# Fitting a nanobody to a YbjN domain-containing protein

This site on a bacterial YbjN domain-containing protein mixes hydrophobic patches with acidic side chains across helices, strands and loops. A binder has to cover the nonpolar surface without stranding the charges beside it. All structures and outcomes here come from a prediction model, with nothing measured experimentally.

Target: MITDFLHKCGDTDKEFVSENEWWVVSGSVKVQIFLTNMEENAELVVAANLFPYPEQNAEVNAYVLKLNGTLKLKGVSFGIRNQHLILSYIRPVQGLDPGELEWIIASIAVIADEYDDFLIEKFKL

Starting nanobody: DVQLVESGGGLVQPGGSLRLSCAASGRTFSSLDFGWFRQAPGKEREFVVAIFPSGYAVDAVSLEGRFTISRDNAKNTVYLQINSLRPEDTAVYYCASGDKFGVINIKRVDFYDYWGQGTLVTVSS

Predicted complex (target, then binder):
Amino acid sequence: MITDFLHKCGDTDKEFVSENEWWVVSGSVKVQIFLTNMEENAELVVAANLFPYPEQNAEVNAYVLKLNGTLKLKGVSFGIRNQHLILSYIRPVQGLDPGELEWIIASIAVIADEYDDFLIEKFKL
Amino acid sequence: DVQLVESGGGLVQPGGSLRLSCAASGRTFSSLDFGWFRQAPGKEREFVVAIFPSGYAVDAVSLEGRFTISRDNAKNTVYLQINSLRPEDTAVYYCASGDKFGVINIKRVDFYDYWGQGTLVTVSS
């Protein structure tokens, strides 16, 4: 299903890493898509790295935590993974349809693009 | 080919609301992506919101949820509801459409094949 969806996607760079991991790239936005396992109880994870974040900044952490608490991100959340500030969305694979997958990927990409440069500039990272 | 005609623009007071319409003709409406973009004087055309054939929508986060897109497949019409209007919302608003499955590029002007002529929204200061 996810592989078929990505083959249908228009003019975007894609990489089919494995049967349970893909990524999609446009400009500076790189969106990773993966399954937590290959069973029916798998979760879909869609994530984007915003920038390296090896030394945490208390002001940035407070700001993004506040953003997570708003309705503006529509289920997308800021987090820290592998020394990067990231955006992610996690849901069960069961019941996923192509429209939802499309929306999740687009939402991550739009939010990542809008906040990447903004946070760097605002907090002089 | 798809023809798009925007309507509903005009002069409004700050804090007011306005609904723009985009009438589409020429192809099967229900299979198309639609987007609204705007261009203020001296600025580049910027993304406002988009809606997929599924009915899911993605908006620019910086616009604080004040812009809501909807589609009426029976009337072949897309709407943009603009609330809490501000002087900085003064711009020509464009309806755009495409049949590509361009998920992470939904903000990019060059991924939309069809454009309307635009409708001017002026918010008095």

Numbering runs sequentially along each chain and follows no antibody scheme. Mutated residues belong to the binder and their contact partners to the target. Each variant is built on, and compared with, the best design so far.

## 1. Lys107Asn

In CDR3, Lys107 rests against Val110 and forms a salt bridge with Asp113. The mutation is predicted to strengthen binding and is carried forward. Asn107 keeps the Val110 contact and hydrogen-bonds to Asp113, while binder Ser62 gains a hydrogen bond to Glu114. A positive charge appears unnecessary here.

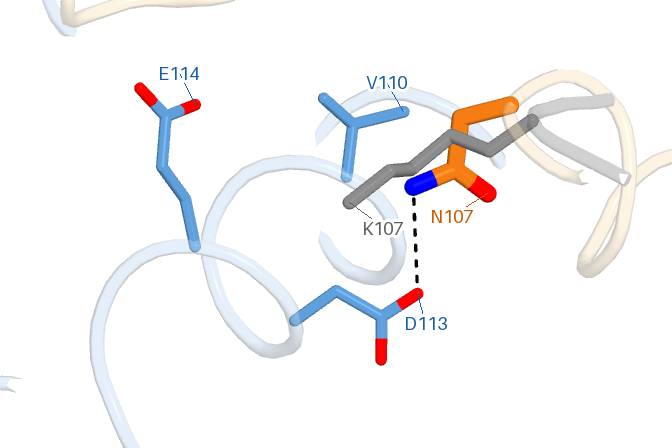
Lys107Asn near Val110, Asp113 and Glu114, with the old side chain gray, the new one orange and target residues blue. The close-ups each come from a single predicted structure, whose polar contacts are dashed; the text goes by what most predictions agree on, which may be fewer bonds.

## 2. Phe52Leu and Phe101Leu

Phe52 in CDR2 covers Glu102 and Ala106. Phe101 in CDR3 contacts Phe5, Lys8, Cys9 and Glu102, with a backbone hydrogen bond to Gly10. Predicted binding is essentially unchanged, and the pair is dropped. Leu52 trades Ala106 for Trp103, and Leu101 loses only Cys9, suggesting that aliphatic bulk can replace these rings.

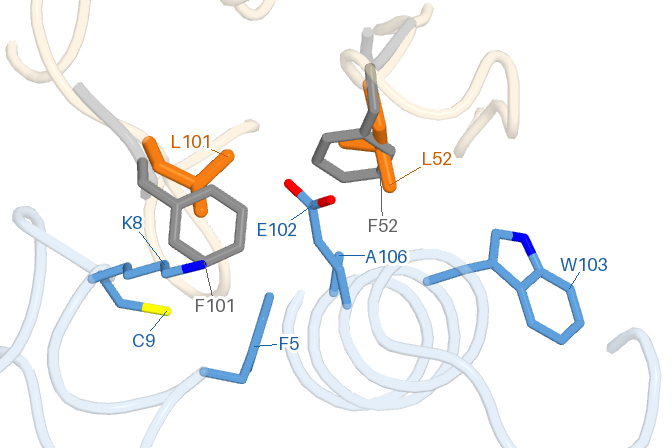
Phe52Leu and Phe101Leu with target Phe5, Lys8, Cys9, Glu102, Trp103 and Ala106.

## 3. Val103Pro and Ile104Leu

In CDR3, Val103 touches Phe5, Cys9, Glu102, Ile105 and Ala106, while Ile104 meets Thr12, Val24 through Ser26, Val29, Val31 and Ala109. The pair is computed to be favorable and enters the best design so far. Pro103 retains its neighbors except Cys9, and Leu104 exchanges Val29 and Ala109 for Ile105. Binder Phe101 loses its Gly10 bond. Proline may stiffen the loop, or leucine may fit better; their effects are not separated.

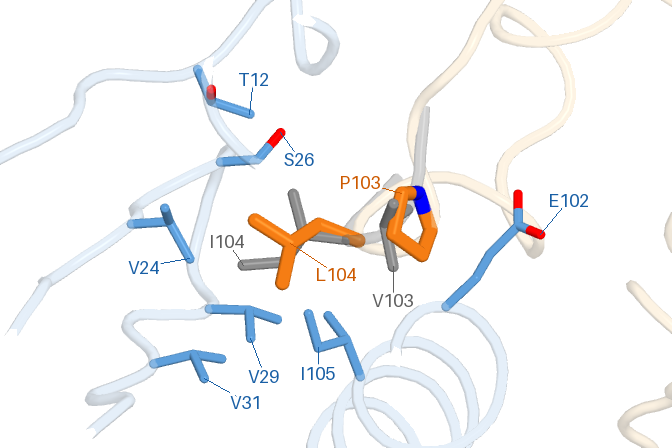
Val103Pro and Ile104Leu among target Thr12, Val24, Ser26, Val29, Val31, Glu102 and Ile105.

## 4. Asp33Ile

Asp33 in CDR1 lies near Glu102, another negative charge. Replacing it leaves predicted binding about the same, so aspartate stays. Ile33 makes no lasting target contact, and the repulsion it removes is probably minor.

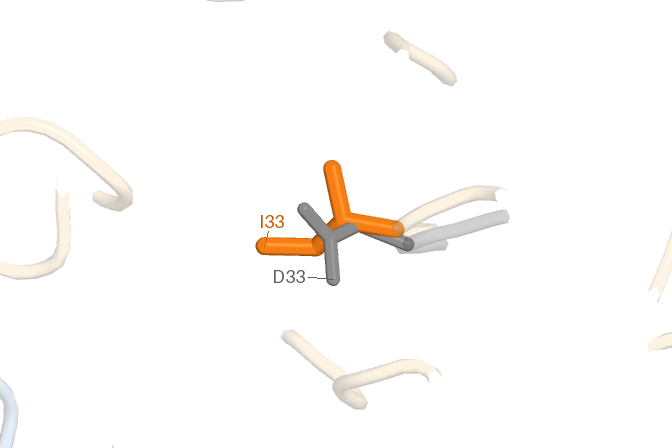
Asp33Ile, with no target residue near enough to be drawn.

## 5. Phe52Gln and Phe101Tyr

Phe52 lies over Glu102 and Ala106, and Phe101 against Phe5, Lys8, Cys9 and Glu102. These mutations are predicted to weaken binding greatly and are discarded. Gln52 keeps only Glu102 and Tyr101 only Lys8, while binder Leu104 loses Val31 and Ile105. Reduced hydrophobic packing is a plausible cause, though either mutation could be responsible.

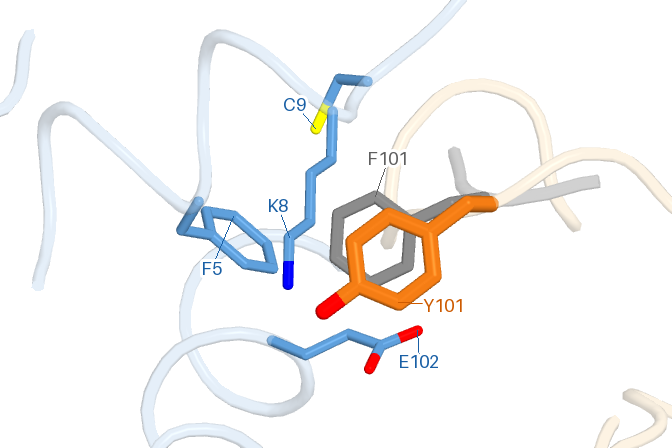
Phe101Tyr beside target Phe5, Lys8, Cys9 and Glu102.

## 6. Phe52Lys and Asn107Val

Phe52 contacts Glu102 and Ala106, while Asn107 touches Val110 and hydrogen-bonds to Asp113. The combination is computed to be highly unfavorable and is set aside. The model cannot place the binder reliably, so no new contacts can be read. Putting a charge in place of a packed ring is one possible cause.

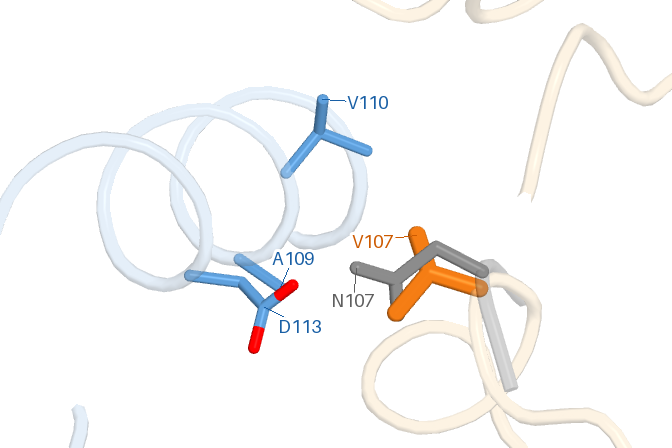
Asn107Val near target Ala109, Val110 and Asp113.

## 7. Phe101Arg and Asn107Gly

Phe101 sits against Phe5, Lys8, Cys9 and Glu102, and Asn107 engages Val110 and Asp113. Together the mutations are predicted to strengthen binding, and both are kept. Arg101 gives up the ring's packing for a salt bridge with Glu102, and Gly107 has no steady partner. Elsewhere in the binder, Asp59 pairs with Lys74, Pro103 reaches Cys9, and Asn105 bonds to the Asp11 backbone. Charge pairing and a freer loop may each contribute.

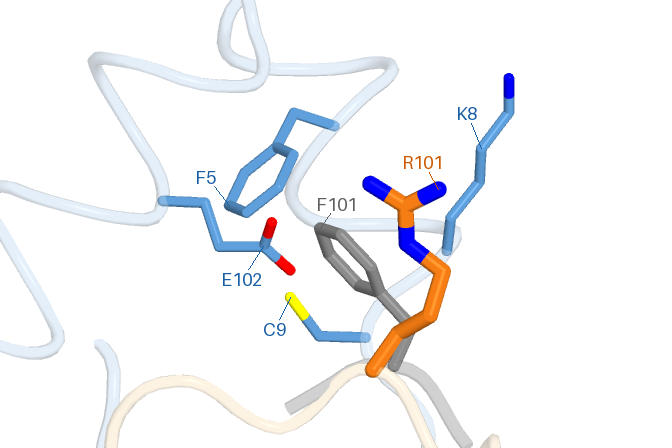
Phe101Arg beside target Phe5, Lys8, Cys9 and Glu102.

## 8. Ser54Gln and Lys100Ser

Ser54 in CDR2 grazes Gly99 and Glu102, and Lys100 in CDR3 shares a backbone hydrogen bond with Gly10. The variant is computed to be unfavorable and is not retained. Both new residues merely brush Glu102. The Gly10 bond disappears, as do the contacts of binder Pro103 with Cys9 and binder Phe111 with Asp11. Which change matters is unclear.

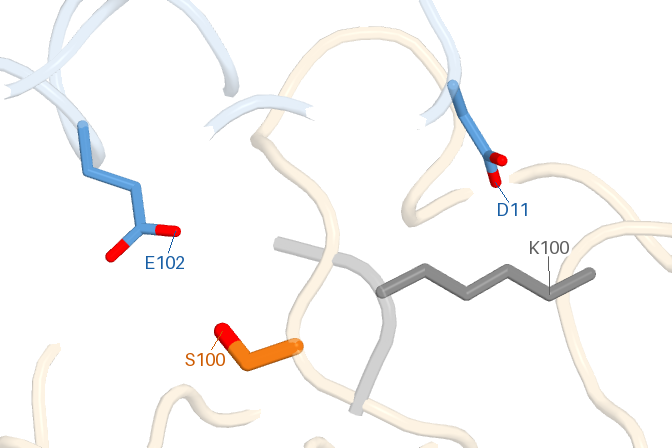
Lys100Ser near target Asp11 and Glu102.

## 9. Val58Phe and Lys100Tyr

Val58 in CDR2 nestles against Ala106 and Ser107, while Lys100 bonds to Gly10. This pair is predicted to weaken binding sharply and is dropped. Phe58 touches Trp103 and Ala106, and Tyr100 hydrogen-bonds to Glu102. However, binder Pro103 loses Cys9, Leu104 loses Val31 and Asn105 loses Asp11. The added bulk may unseat CDR3.

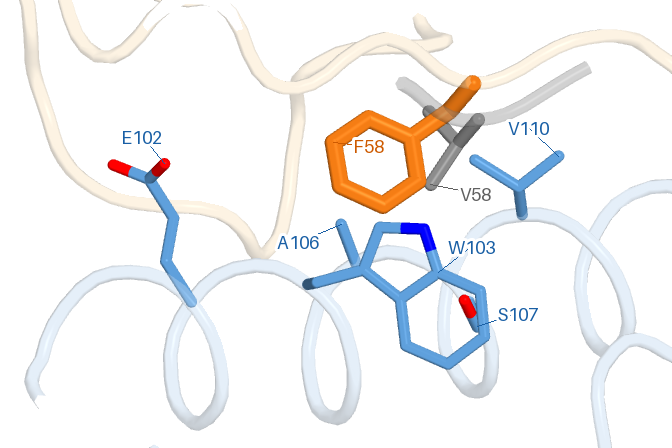
Val58Phe with target Glu102, Trp103, Ala106, Ser107 and Val110.

## 10. Phe52Ser

Phe52 spans Glu102 and Ala106 on the target helix. Its replacement is computed to be strongly unfavorable, so phenylalanine remains. Ser52 hardly reaches Glu102. This single mutation, alongside the leucine, glutamine and lysine variants, suggests that the position needs a sizable hydrophobic side chain.

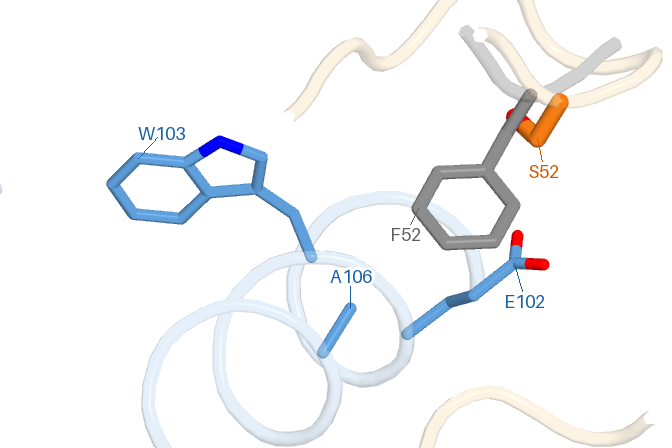
Phe52Ser facing target Glu102, Trp103 and Ala106.

## 11. Ser54Asn and Lys100His

Ser54 skims Gly99 and Glu102, and Lys100 holds the Gly10 backbone. The mutations are predicted to weaken binding and are left behind. Asn54 remains marginal, and His100 hydrogen-bonds to Glu102 instead of Gly10. Binder Val58 loses Ser107, Pro103 loses Cys9 and Asn105 loses Asp11, so the wider fit may be disturbed.

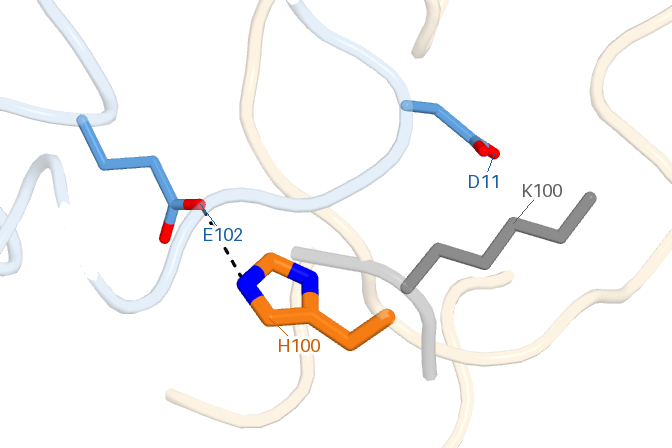
Lys100His near target Asp11 and Glu102.

## 12. Pro103Val and Asn105Asp

Pro103 contacts Phe5, Cys9, Glu102, Ile105 and Ala106. Asn105, also in CDR3, hydrogen-bonds to Ser26 and the Asp11 backbone. The computed effect is neutral, and neither mutation is adopted. Val103 loses Phe5 and Cys9, while Asp105 keeps Ser26 but brings negative charge near Asp11. New backbone bonds from binder Val103 and Leu104 to Asp11 may compensate.

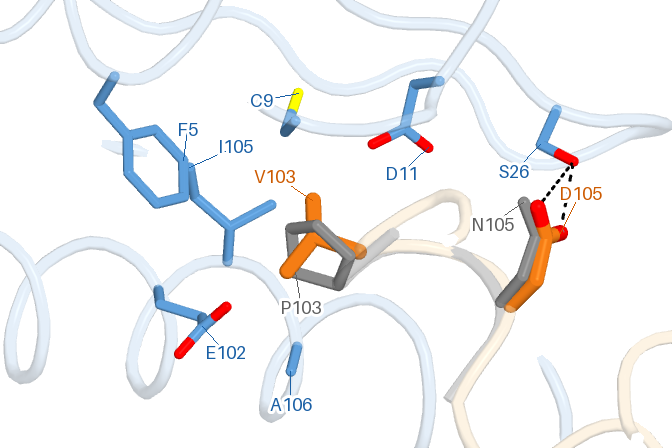
Pro103Val and Asn105Asp with target Phe5, Cys9, Asp11, Ser26, Glu102, Ile105 and Ala106.

## 13. Ala57Val and Phe111Tyr

Ala57 in CDR2 hydrogen-bonds through its backbone to Trp103, and Phe111 in CDR3 leans on Asp11. Predicted binding holds roughly level, and the best design so far stands. Val57 preserves the bond, which presumably depends little on the side chain, while Tyr111 only grazes Asp11.

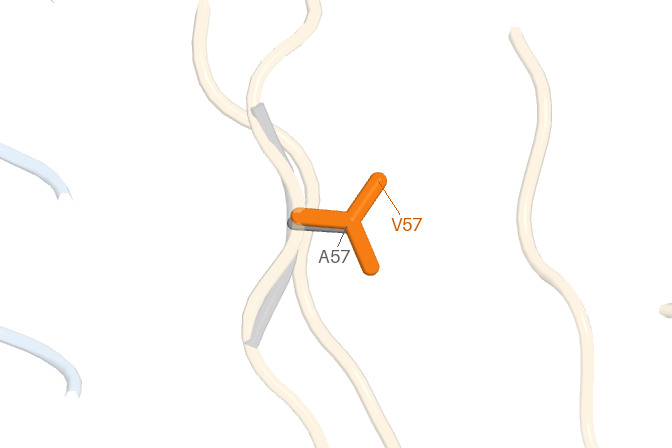
Ala57Val, with no target residue close enough to show.

## 14. Ser54Gln and Ile106Leu

Ser54 lightly touches Gly99 and Glu102, as Ile106 in CDR3 does Ala106 and Val110. A large weakening of binding is predicted, and the variant is discarded. Gln54 brushes Gly99, and Leu106 has no persistent partner. These small contact changes do not explain the loss.

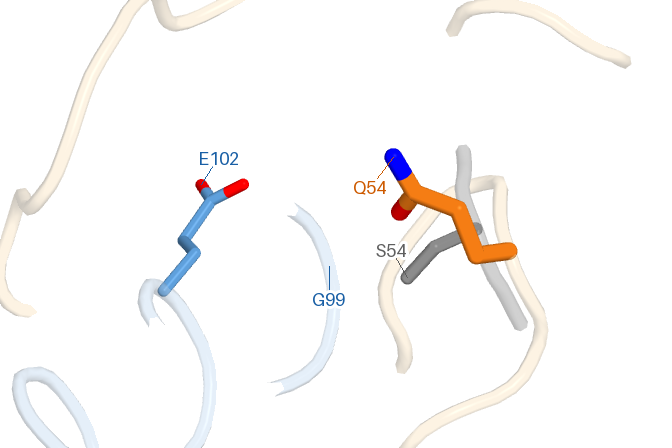
Ser54Gln near target Gly99 and Glu102.

## 15. Lys100His

Lys100 makes its backbone hydrogen bond with Gly10. This mutation is computed to be about neutral, so lysine stays. His100 bonds to Glu102 instead, perhaps an even trade. Because histidine alone is tolerated, the loss in variant 11 points to Ser54Asn, at least in that pairing.

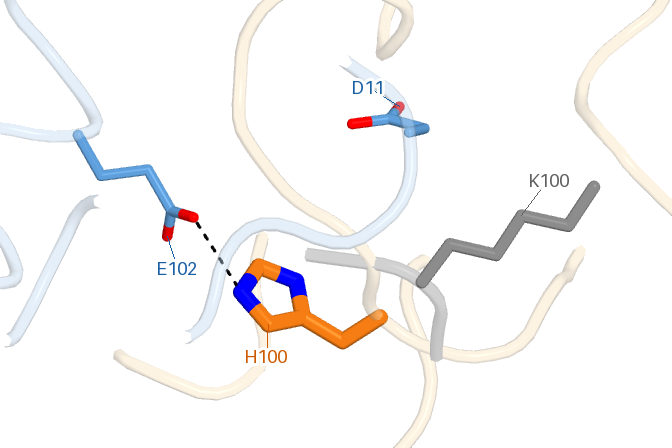
Lys100His beside target Asp11 and Glu102.

## What the target asks of a binder

Variant 7 is the best overall, carrying Phe101Arg, Val103Pro, Ile104Leu and Lys107Gly. It is predicted to bind far more strongly than the starting nanobody, with a confidently modelled interface.

Final design: DVQLVESGGGLVQPGGSLRLSCAASGRTFSSLDFGWFRQAPGKEREFVVAIFPSGYAVDAVSLEGRFTISRDNAKNTVYLQINSLRPEDTAVYYCASGDKRGPLNIGRVDFYDYWGQGTLVTVSS

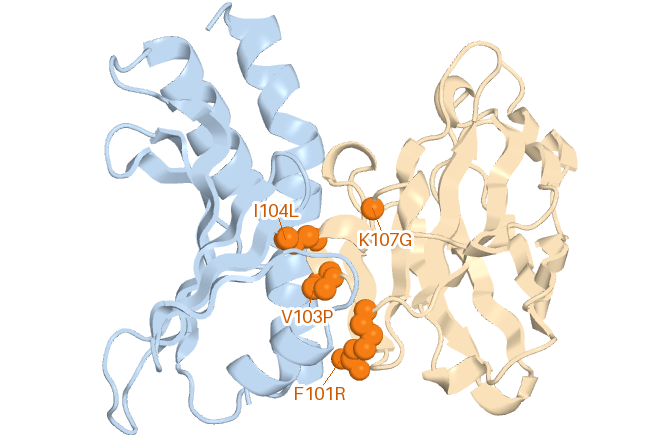
The final complex, with the target pale blue, the binder pale orange and side chains that differ from the start as orange spheres.

The predictions favor hydrophobic cover along the target helix: binder Phe52 over Glu102 and Ala106, Tyr56 against Trp103, and a compact Val58 beside Ala106 and Ser107. In CDR3, they favor nonpolar Pro103 and Leu104 between that helix, Phe5 and the strand residues Val24, Val25 and Val31.

Polar partners surround this core in the model. Binder Arg101 pairs with Glu102, Arg108 with Asp113 and Asp59 with Lys74, while Asn105 bonds to Ser26 and Asp11. Framework Val61 and Ser62 hydrogen-bond to Glu114. Binder position 107 appears to need no side chain.

The clearest thing to avoid is a small or polar residue at binder position 52. The predictions also lean against enlarging Ser54 and against the pairs Val58Phe with Lys100Tyr and Ser54Gln with Ile106Leu, although individual blame within those pairs remains uncertain.